# Tuning an antibody Fv against a Streptomyces acyl carrier protein

Acyl carrier proteins are small and acidic, and this one, from Streptomyces, poses a mixed chemical problem. The site combines hydrophobic side chains on helices with a loop rich in carboxylates, so a binder has to cover the greasy parts without stranding charges away from water.

Target sequence: MDNTYERLVDILTDKFEIPAAHIDPQATLGELELDSLSAVELFVTLQDHYDVELDDSYASPDTSLETLASLVGTQLAAVRADRQ

Starting Fv: VH: QVQLTESGPGLVAPSQSLSITCTVSGFSLTAYEIHWVRQPPGKGLEWLVVIKANNVKDYNSALKSRLSISKDNSKSQVFLKMNSLQTDDTAMYYCARSVSMAYWGQGTTLTVSS VL: DIELTQSPATLSVTPGDSVSLSCRASQSVLLKLHWYQQKSHESPRLLIKYASRLASGIPSRFSGSGSGTDFTLSINSVETEDFGMYFCQQNRNYPYTFGGGTKLEIK

The two are predicted to dock like this:
Amino acid sequence: MDNTYERLVDILTDKFEIPAAHIDPQATLGELELDSLSAVELFVTLQDHYDVELDDSYASPDTSLETLASLVGTQLAAVRADRQ
Amino acid sequence: QVQLTESGPGLVAPSQSLSITCTVSGFSLTAYEIHWVRQPPGKGLEWLVVIKANNVKDYNSALKSRLSISKDNSKSQVFLKMNSLQTDDTAMYYCARSVSMAYWGQGTTLTVSS
Amino acid sequence: DIELTQSPATLSVTPGDSVSLSCRASQSVLLKLHWYQQKSHESPRLLIKYASRLASGIPSRFSGSGSGTDFTLSINSVETEDFGMYFCQQNRNYPYTFGGGTKLEIK
Repeated sequence: MDNTYERLVDILTDKFEIPAAHIDPQATLGELELDSLSAVELFVTLQDHYDVELDDSYASPDTSLETLASLVGTQLAAVRADRQ
Repeated sequence: QVQLTESGPGLVAPSQSLSITCTVSGFSLTAYEIHWVRQPPGKGLEWLVVIKANNVKDYNSALKSRLSISKDNSKSQVFLKMNSLQTDDTAMYYCARSVSMAYWGQGTTLTVSS
Repeated sequence: DIELTQSPATLSVTPGDSVSLSCRASQSVLLKLHWYQQKSHESPRLLIKYASRLASGIPSRFSGSGSGTDFTLSINSVETEDFGMYFCQQNRNYPYTFGGGTKLEIK
């Protein structure tokens, strides 16, 4: 099982330079001040990392990081099961 | 390998209904979304509708009153219906997979003519 | 609806030329702009996704740039197999929309 949440944290701290102290599972995209363009860049970065297309239409400024990780993880699991 | 194949009636009279099927292979409809796009002869592309892996549907609002979409995951089939056909619905109809529409079927021609 | 305006409508070139095709959106599509090639009697083929990312199997002579409302597809040293129609497409807002296309033809 891959650790989608840890991957999100890595991207947020490294690429978006969000302080680790501001990141926790309940933090929302809006609370982290990710604007619409940055949110698209986050999803494109995840797509590159996993080599999978991801649907970001389920995410909003009110989406917590743990919910986002779950949404991404569900899509990854479906694609991986299909590839087996 | 990923394949999509559209099948439909070819010729339909005005005011009748279209039913076309997208049959897929090489992937599961539980993992990927399917779009329908049409192209009138010699013209550009018009997006019609999407059915997502989780069965959420979104329609081109200009056509929503005439469109319906469904799928059968176990048969690997997506079904598009369009009511009240007119001659300007004449087009090639494509199904395509994924958010960026990376895989397309060969298309099926619909001619609406009396 | 987000309108995508492509220019020029037709571009006549000799193989080996480098060209740029324009797509302008009526409102921002962020990076959610994709490019397709369509040859006669064929289905569209994805070239560029998310403005600048090369799709699988696409030659590196194709590249894309832009964000927001102004986007460019570039072909460095056009080859004979590149002639055909090129469309941009946005998926920021429903309905998804396509540009009217640019025809790339041999001079």

All structures and outcomes here are computational predictions of binding, not measurements. Numbering is sequential along each chain, and binder residues are marked VH or VL. Each step is compared with the parent sequence, meaning the best design up to that point.

## Step 1: VH tyrosine 32 to asparagine

VH Tyr32, in CDR-H1, rests against the target's Val79. With asparagine here, predicted binding is about the same, and the parent sequence stays. VH Asn32 hydrogen bonds to the target's Asp82, and VH Ser28 gains a bond to that residue too. The polar gains may simply offset the lost packing.

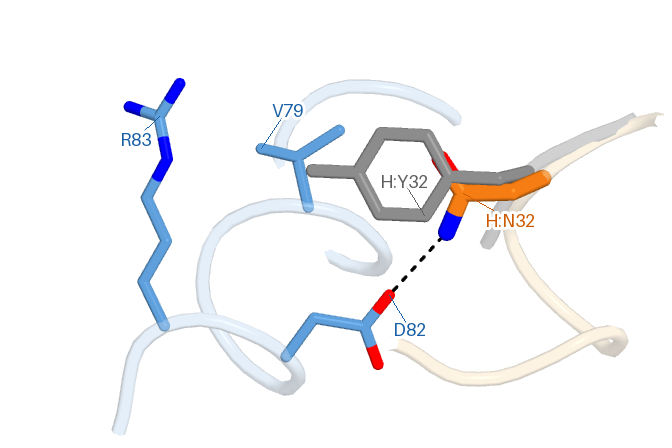
VH tyrosine 32 to asparagine near Val79, Asp82 and Arg83, with the old side chain gray, the new one orange and target residues blue. These views use one predicted model apiece and draw its polar contacts as dashes; only those that persist from model to model count as bonds in the text.

## Step 2: VH serine 98 to glycine

VH Ser98, in CDR-H3, hydrogen bonds to Glu53 in the target's acidic loop. The glycine variant is predicted to bind better and becomes the parent sequence. VH Gly98 hardly reaches Glu53, so the contacts don't explain the gain. Possibly glycine's backbone freedom lets CDR-H3 settle more comfortably.

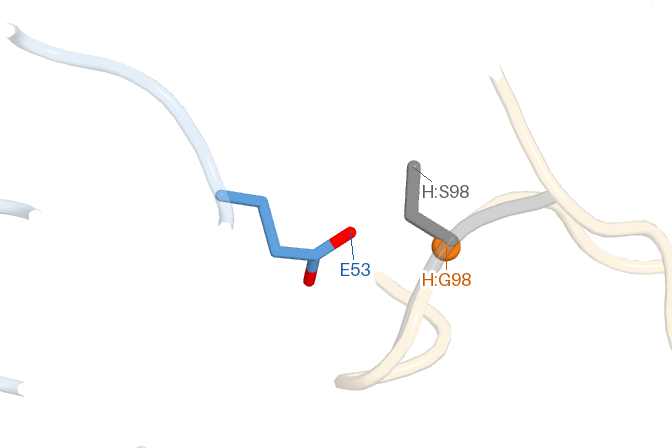
VH serine 98 to glycine beside the target's Glu53.

## Step 3: VH valine 99 to isoleucine

VH Val99 makes a backbone hydrogen bond to the target's Glu53 and leans on Asp55. Predicted affinity increases with isoleucine, which is carried forward. VH Ile99 keeps those interactions and also packs against Glu53 and Leu54, although VH Ala31 loses touch with the target's Ala78. The extra carbon probably fills space along the loop while preserving valine's beta branching.

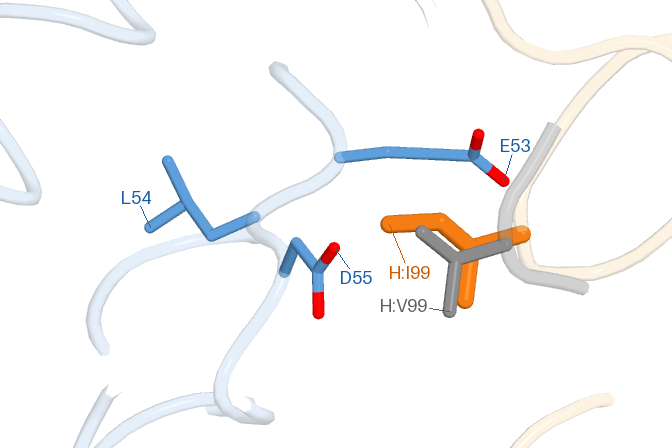
VH valine 99 to isoleucine with the target's Glu53, Leu54 and Asp55.

## Step 4: VH phenylalanine 27 to histidine

VH Phe27, in CDR-H1, only grazes the target's Asp82. Histidine leaves predicted binding essentially unchanged and is not kept. VH His27 packs against Asp82 and hydrogen bonds to it, and VH Ser28 adds a bond as well. This carboxylate lies near the target's C-terminus, where new bonds may merely replace those to water.

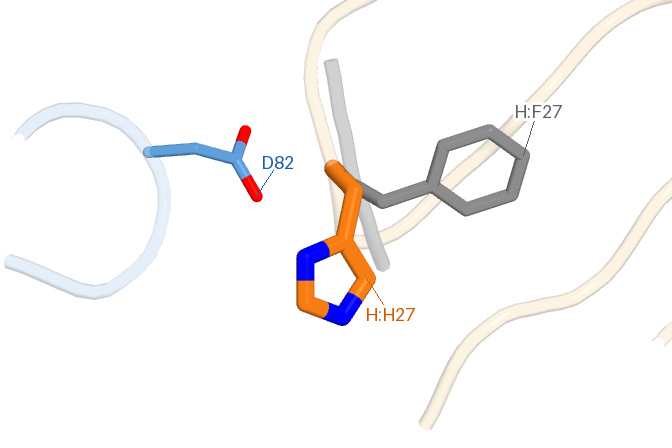
VH phenylalanine 27 to histidine beside the target's Asp82.

## Step 5: VH serine 28 to threonine

VH Ser28 sits against the target's Asp82 and bonds to it through the backbone. Threonine is expected to bind about equally well, so serine stays. VH Thr28 retains those contacts and adds a side-chain hydrogen bond, which again seems to be worth little at Asp82.

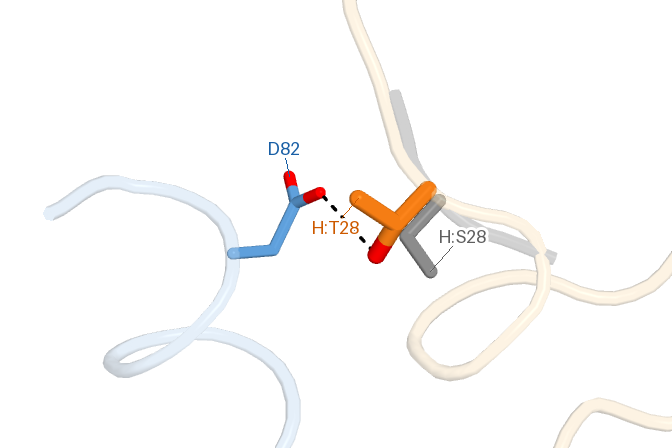
VH serine 28 to threonine beside the target's Asp82.

## Step 6: VH asparagine 54 to leucine

VH Asn54, in CDR-H2, hydrogen bonds to the target's Tyr58. Predicted affinity holds steady with leucine, and the parent sequence stands. VH Leu54 cannot form that side-chain bond and just brushes Tyr58, suggesting the bond contributes little.

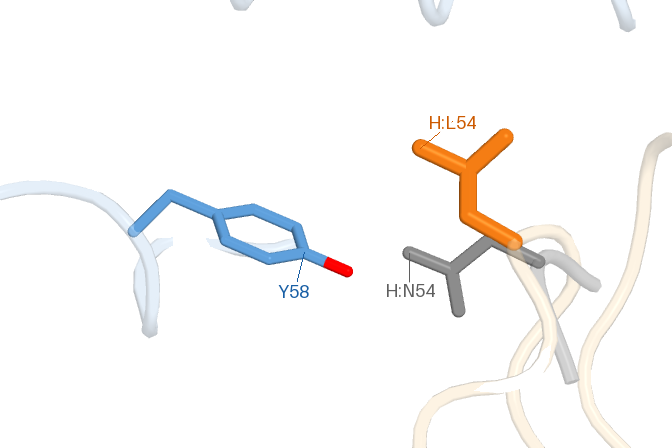
VH asparagine 54 to leucine near the target's Tyr58.

## Step 7: VL lysine 32 to alanine

VL Lys32, in CDR-L1, lies against the target's Val40 and forms a salt bridge with Asp56. The alanine variant is predicted to bind far worse and is dropped. VL Ala32 makes no lasting contact. Lysine likely suits this spot because its hydrocarbon stem covers the valine while its charged tip reaches the aspartate. Alanine removes both roles, so their shares can't be separated.

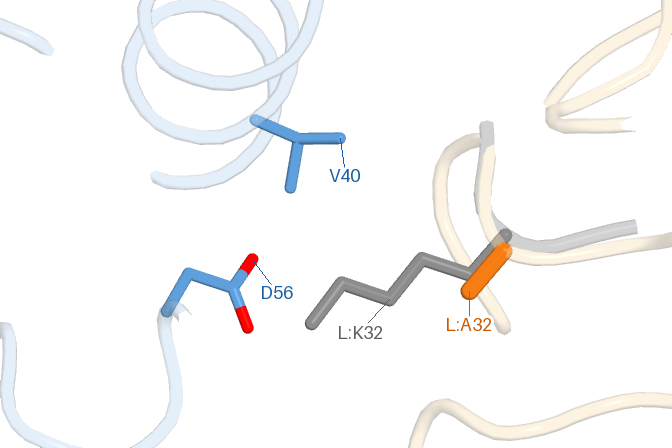
VL lysine 32 to alanine with the target's Val40 and Asp56.

## Step 8: VL leucine 30 to methionine

VL Leu30, also in CDR-L1, nestles against Ser36, Leu37 and Val40 on a target helix. Predicted binding is weaker with methionine, so leucine remains. VL Met30 touches the same residues, while VH Lys52 loses its hydrogen bond to the target's Ser57. The local contacts offer no clear explanation, but a flexible, unbranched chain may fit less snugly.

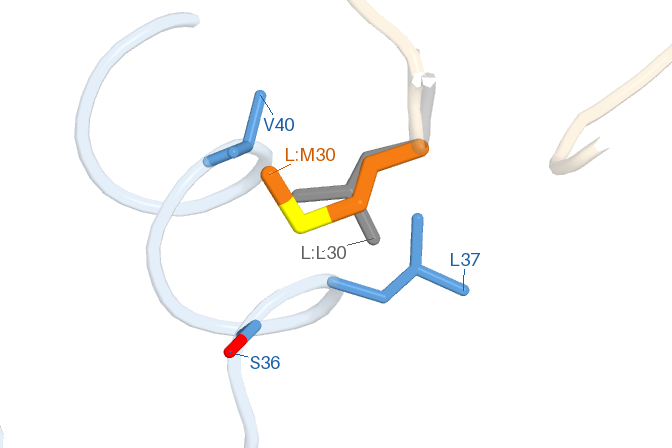
VL leucine 30 to methionine against the target's Ser36, Leu37 and Val40.

## Step 9: VL tyrosine 50 to serine

VL Tyr50, in CDR-L2, covers the target's Val44. Serine is expected to hurt binding and is set aside. VL Ser50 scarcely reaches the valine, so the likely cost is a hydrophobic surface left without the ring's cover.

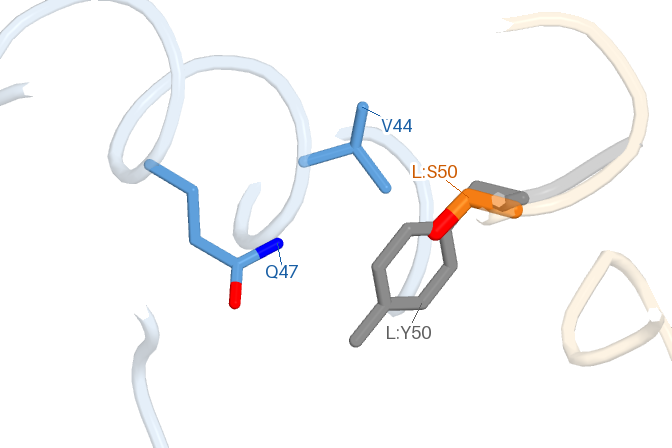
VL tyrosine 50 to serine near the target's Val44 and Gln47.

## Step 10: VH isoleucine 99 to arginine

VH Ile99 packs along the target's Glu53, Leu54 and Asp55, with a backbone bond to Glu53. Predicted affinity decreases with arginine, and isoleucine stays. VH Arg99 keeps the backbone bond and Asp55 contact and gains a salt bridge to Asp55, but stops packing against Glu53 and Leu54. The bond from VH Lys52 to the target's Ser57 also goes. Close fit appears to matter more than added charge, perhaps because VH Lys52 already pairs with Asp55.

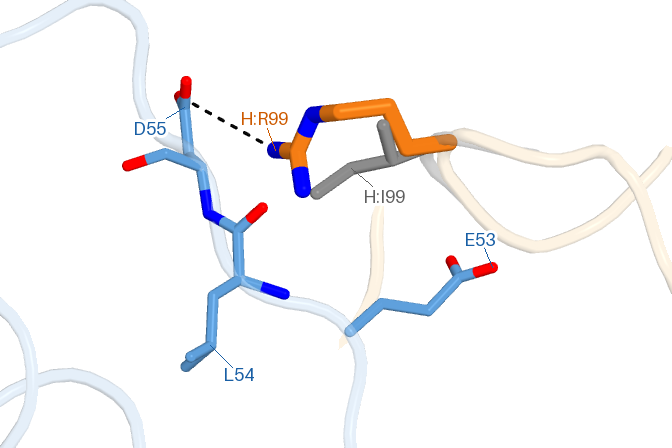
VH isoleucine 99 to arginine with the target's Glu53, Leu54 and Asp55.

## Step 11: VH serine 28 to arginine

VH Ser28 still has its packing and backbone bond with the target's Asp82. Arginine makes no real difference to predicted binding and is not adopted. VH Arg28 keeps the same contacts without forming a salt bridge. Together with threonine, this suggests that side-chain identity matters little here.

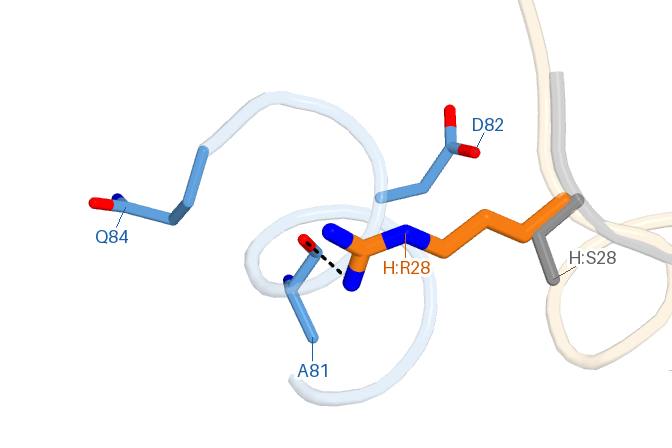
VH serine 28 to arginine near the target's Ala81, Asp82 and Gln84.

## Step 12: VL leucine 30 to phenylalanine

VL Leu30 spans the target's Ser36, Leu37 and Val40. The phenylalanine variant is expected to be a weaker binder and is discarded. VL Phe30 touches Ser36 and Leu37 but misses Val40. Since methionine also falls short, the patch seems to favor leucine's shape over hydrophobicity alone.

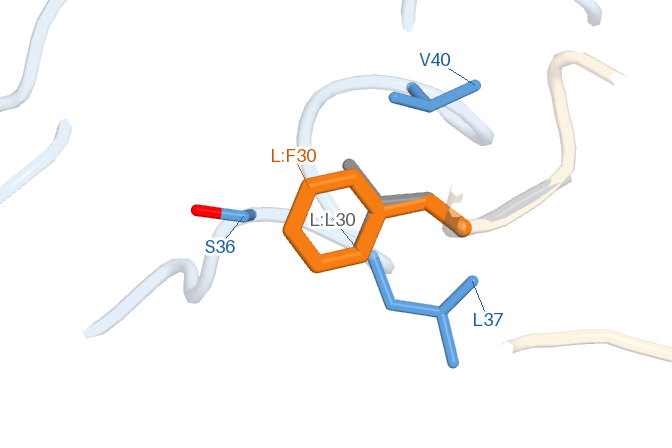
VL leucine 30 to phenylalanine against the target's Ser36, Leu37 and Val40.

## Step 13: VL arginine 92 to threonine

VL Arg92, in CDR-L3, has only marginal contact with the target's Ser36. Predicted binding is much the same with threonine, leaving the parent sequence in place. VL Thr92 has no persistent contact, so the position is probably peripheral.

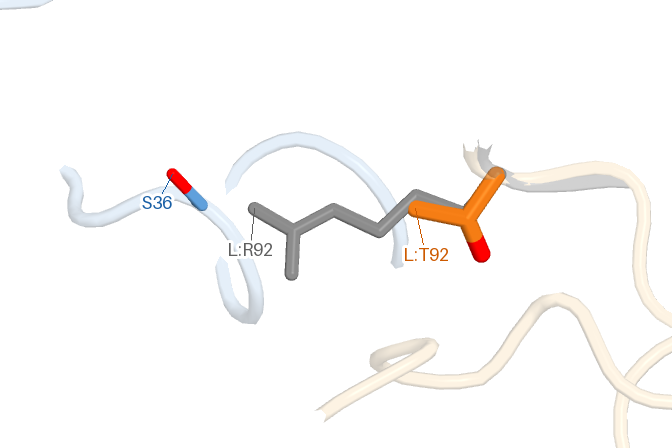
VL arginine 92 to threonine near the target's Ser36.

## Step 14: VH serine 100 to tyrosine

VH Ser100, in CDR-H3, hydrogen bonds to the target's Glu53 through both backbone and side chain. Tyrosine is expected neither to help nor to hurt, and serine is retained. VH Tyr100 trades those bonds for packing against Glu53, apparently an even exchange.

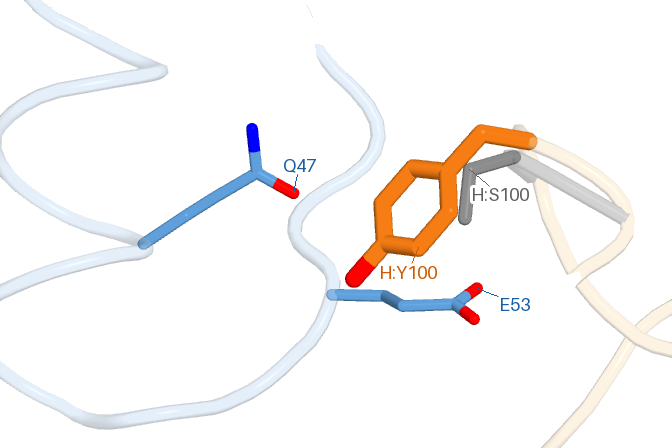
VH serine 100 to tyrosine near the target's Gln47 and Glu53.

## Step 15: VH alanine 31 to valine

In the current parent sequence, VH Ala31 of CDR-H1 touches the target's Asp82. Predicted binding is stronger with valine, and this substitution is kept. VH Val31 reaches Ala78 and Val79 as well as Asp82, probably giving this helix better hydrophobic cover. The gain comes even though VH Lys52 loses its bond to the target's Ser57 and VH Ile99 slips off Leu54, so neither contact looks essential.

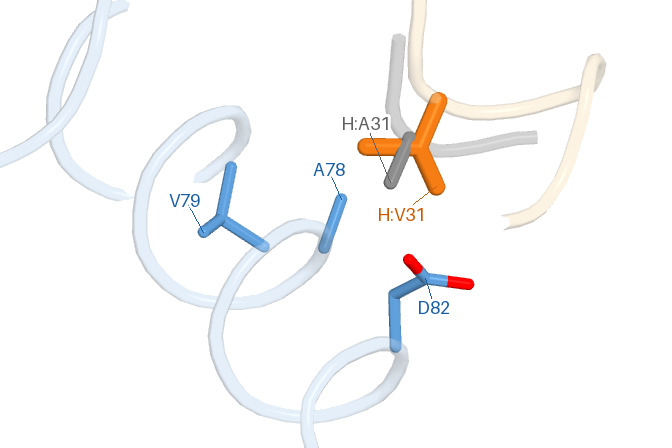
VH alanine 31 to valine against the target's Ala78, Val79 and Asp82.

## Step 16: VH tyrosine 32 to leucine

VH Tyr32 now only skims the target's Val79, Asp82 and Arg83. The leucine variant is predicted to bind worse, so tyrosine stays. VL contacts aside, VH Leu32 holds no stable contact with the target, though losing such light touches hardly explains the drop. Asparagine was tolerated in an earlier background, so a polar group may suit this charged neighborhood.

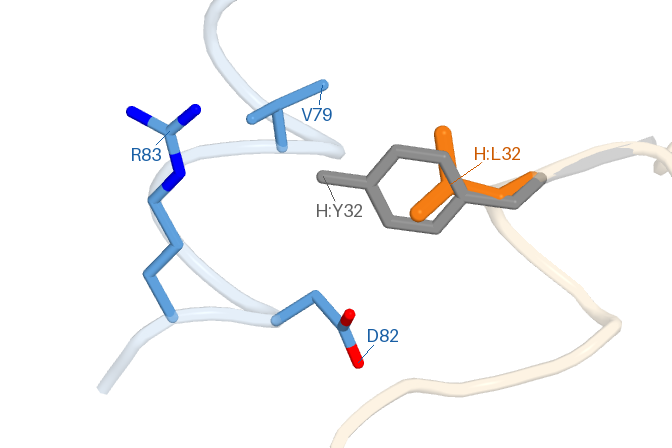
VH tyrosine 32 to leucine near the target's Val79, Asp82 and Arg83.

## The resulting design

The best design carries VH serine 98 to glycine, valine 99 to isoleucine and alanine 31 to valine. It is predicted to bind far better than the starting Fv, and its interface is modelled with confidence.

Final Fv: VH: QVQLTESGPGLVAPSQSLSITCTVSGFSLTVYEIHWVRQPPGKGLEWLVVIKANNVKDYNSALKSRLSISKDNSKSQVFLKMNSLQTDDTAMYYCARGISMAYWGQGTTLTVSS VL: DIELTQSPATLSVTPGDSVSLSCRASQSVLLKLHWYQQKSHESPRLLIKYASRLASGIPSRFSGSGSGTDFTLSINSVETEDFGMYFCQQNRNYPYTFGGGTKLEIK

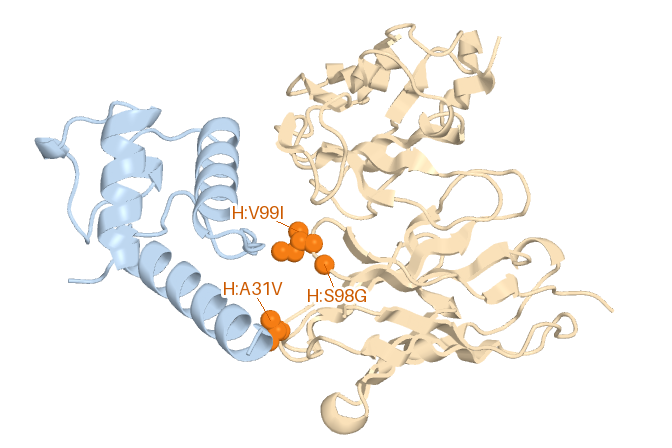
The final complex, with the target pale blue, the binder pale orange and side chains that differ from the start as orange spheres.

## What this target wants from a binder

On the target's helix from Ser36 to Val44, the predictions favor well-fitted cover: leucine at VL 30, a ring at VL 50, and above all VL Lys32, which links Val40 to Asp56. VL Leu31 also packs here, while VL Arg53 and VH Lys52 form salt bridges with the target's Asp48 and Asp55, though these positions are untested.

Elsewhere they favor modest branched side chains: VH Ile99 along the acidic loop, with glycine before it, and VH Val31 against the target's Ala78 and Val79. VH 27, 28, 54 and 100 and VL 92 tolerate the substitutions tried.

The predictions argue against trimming VL Lys32 or VL Tyr50, reshaping VL Leu30, putting leucine at VH 32, or trading packing for charge at VH 99. Extra hydrogen bonds to the target's Asp82 bring no predicted gain.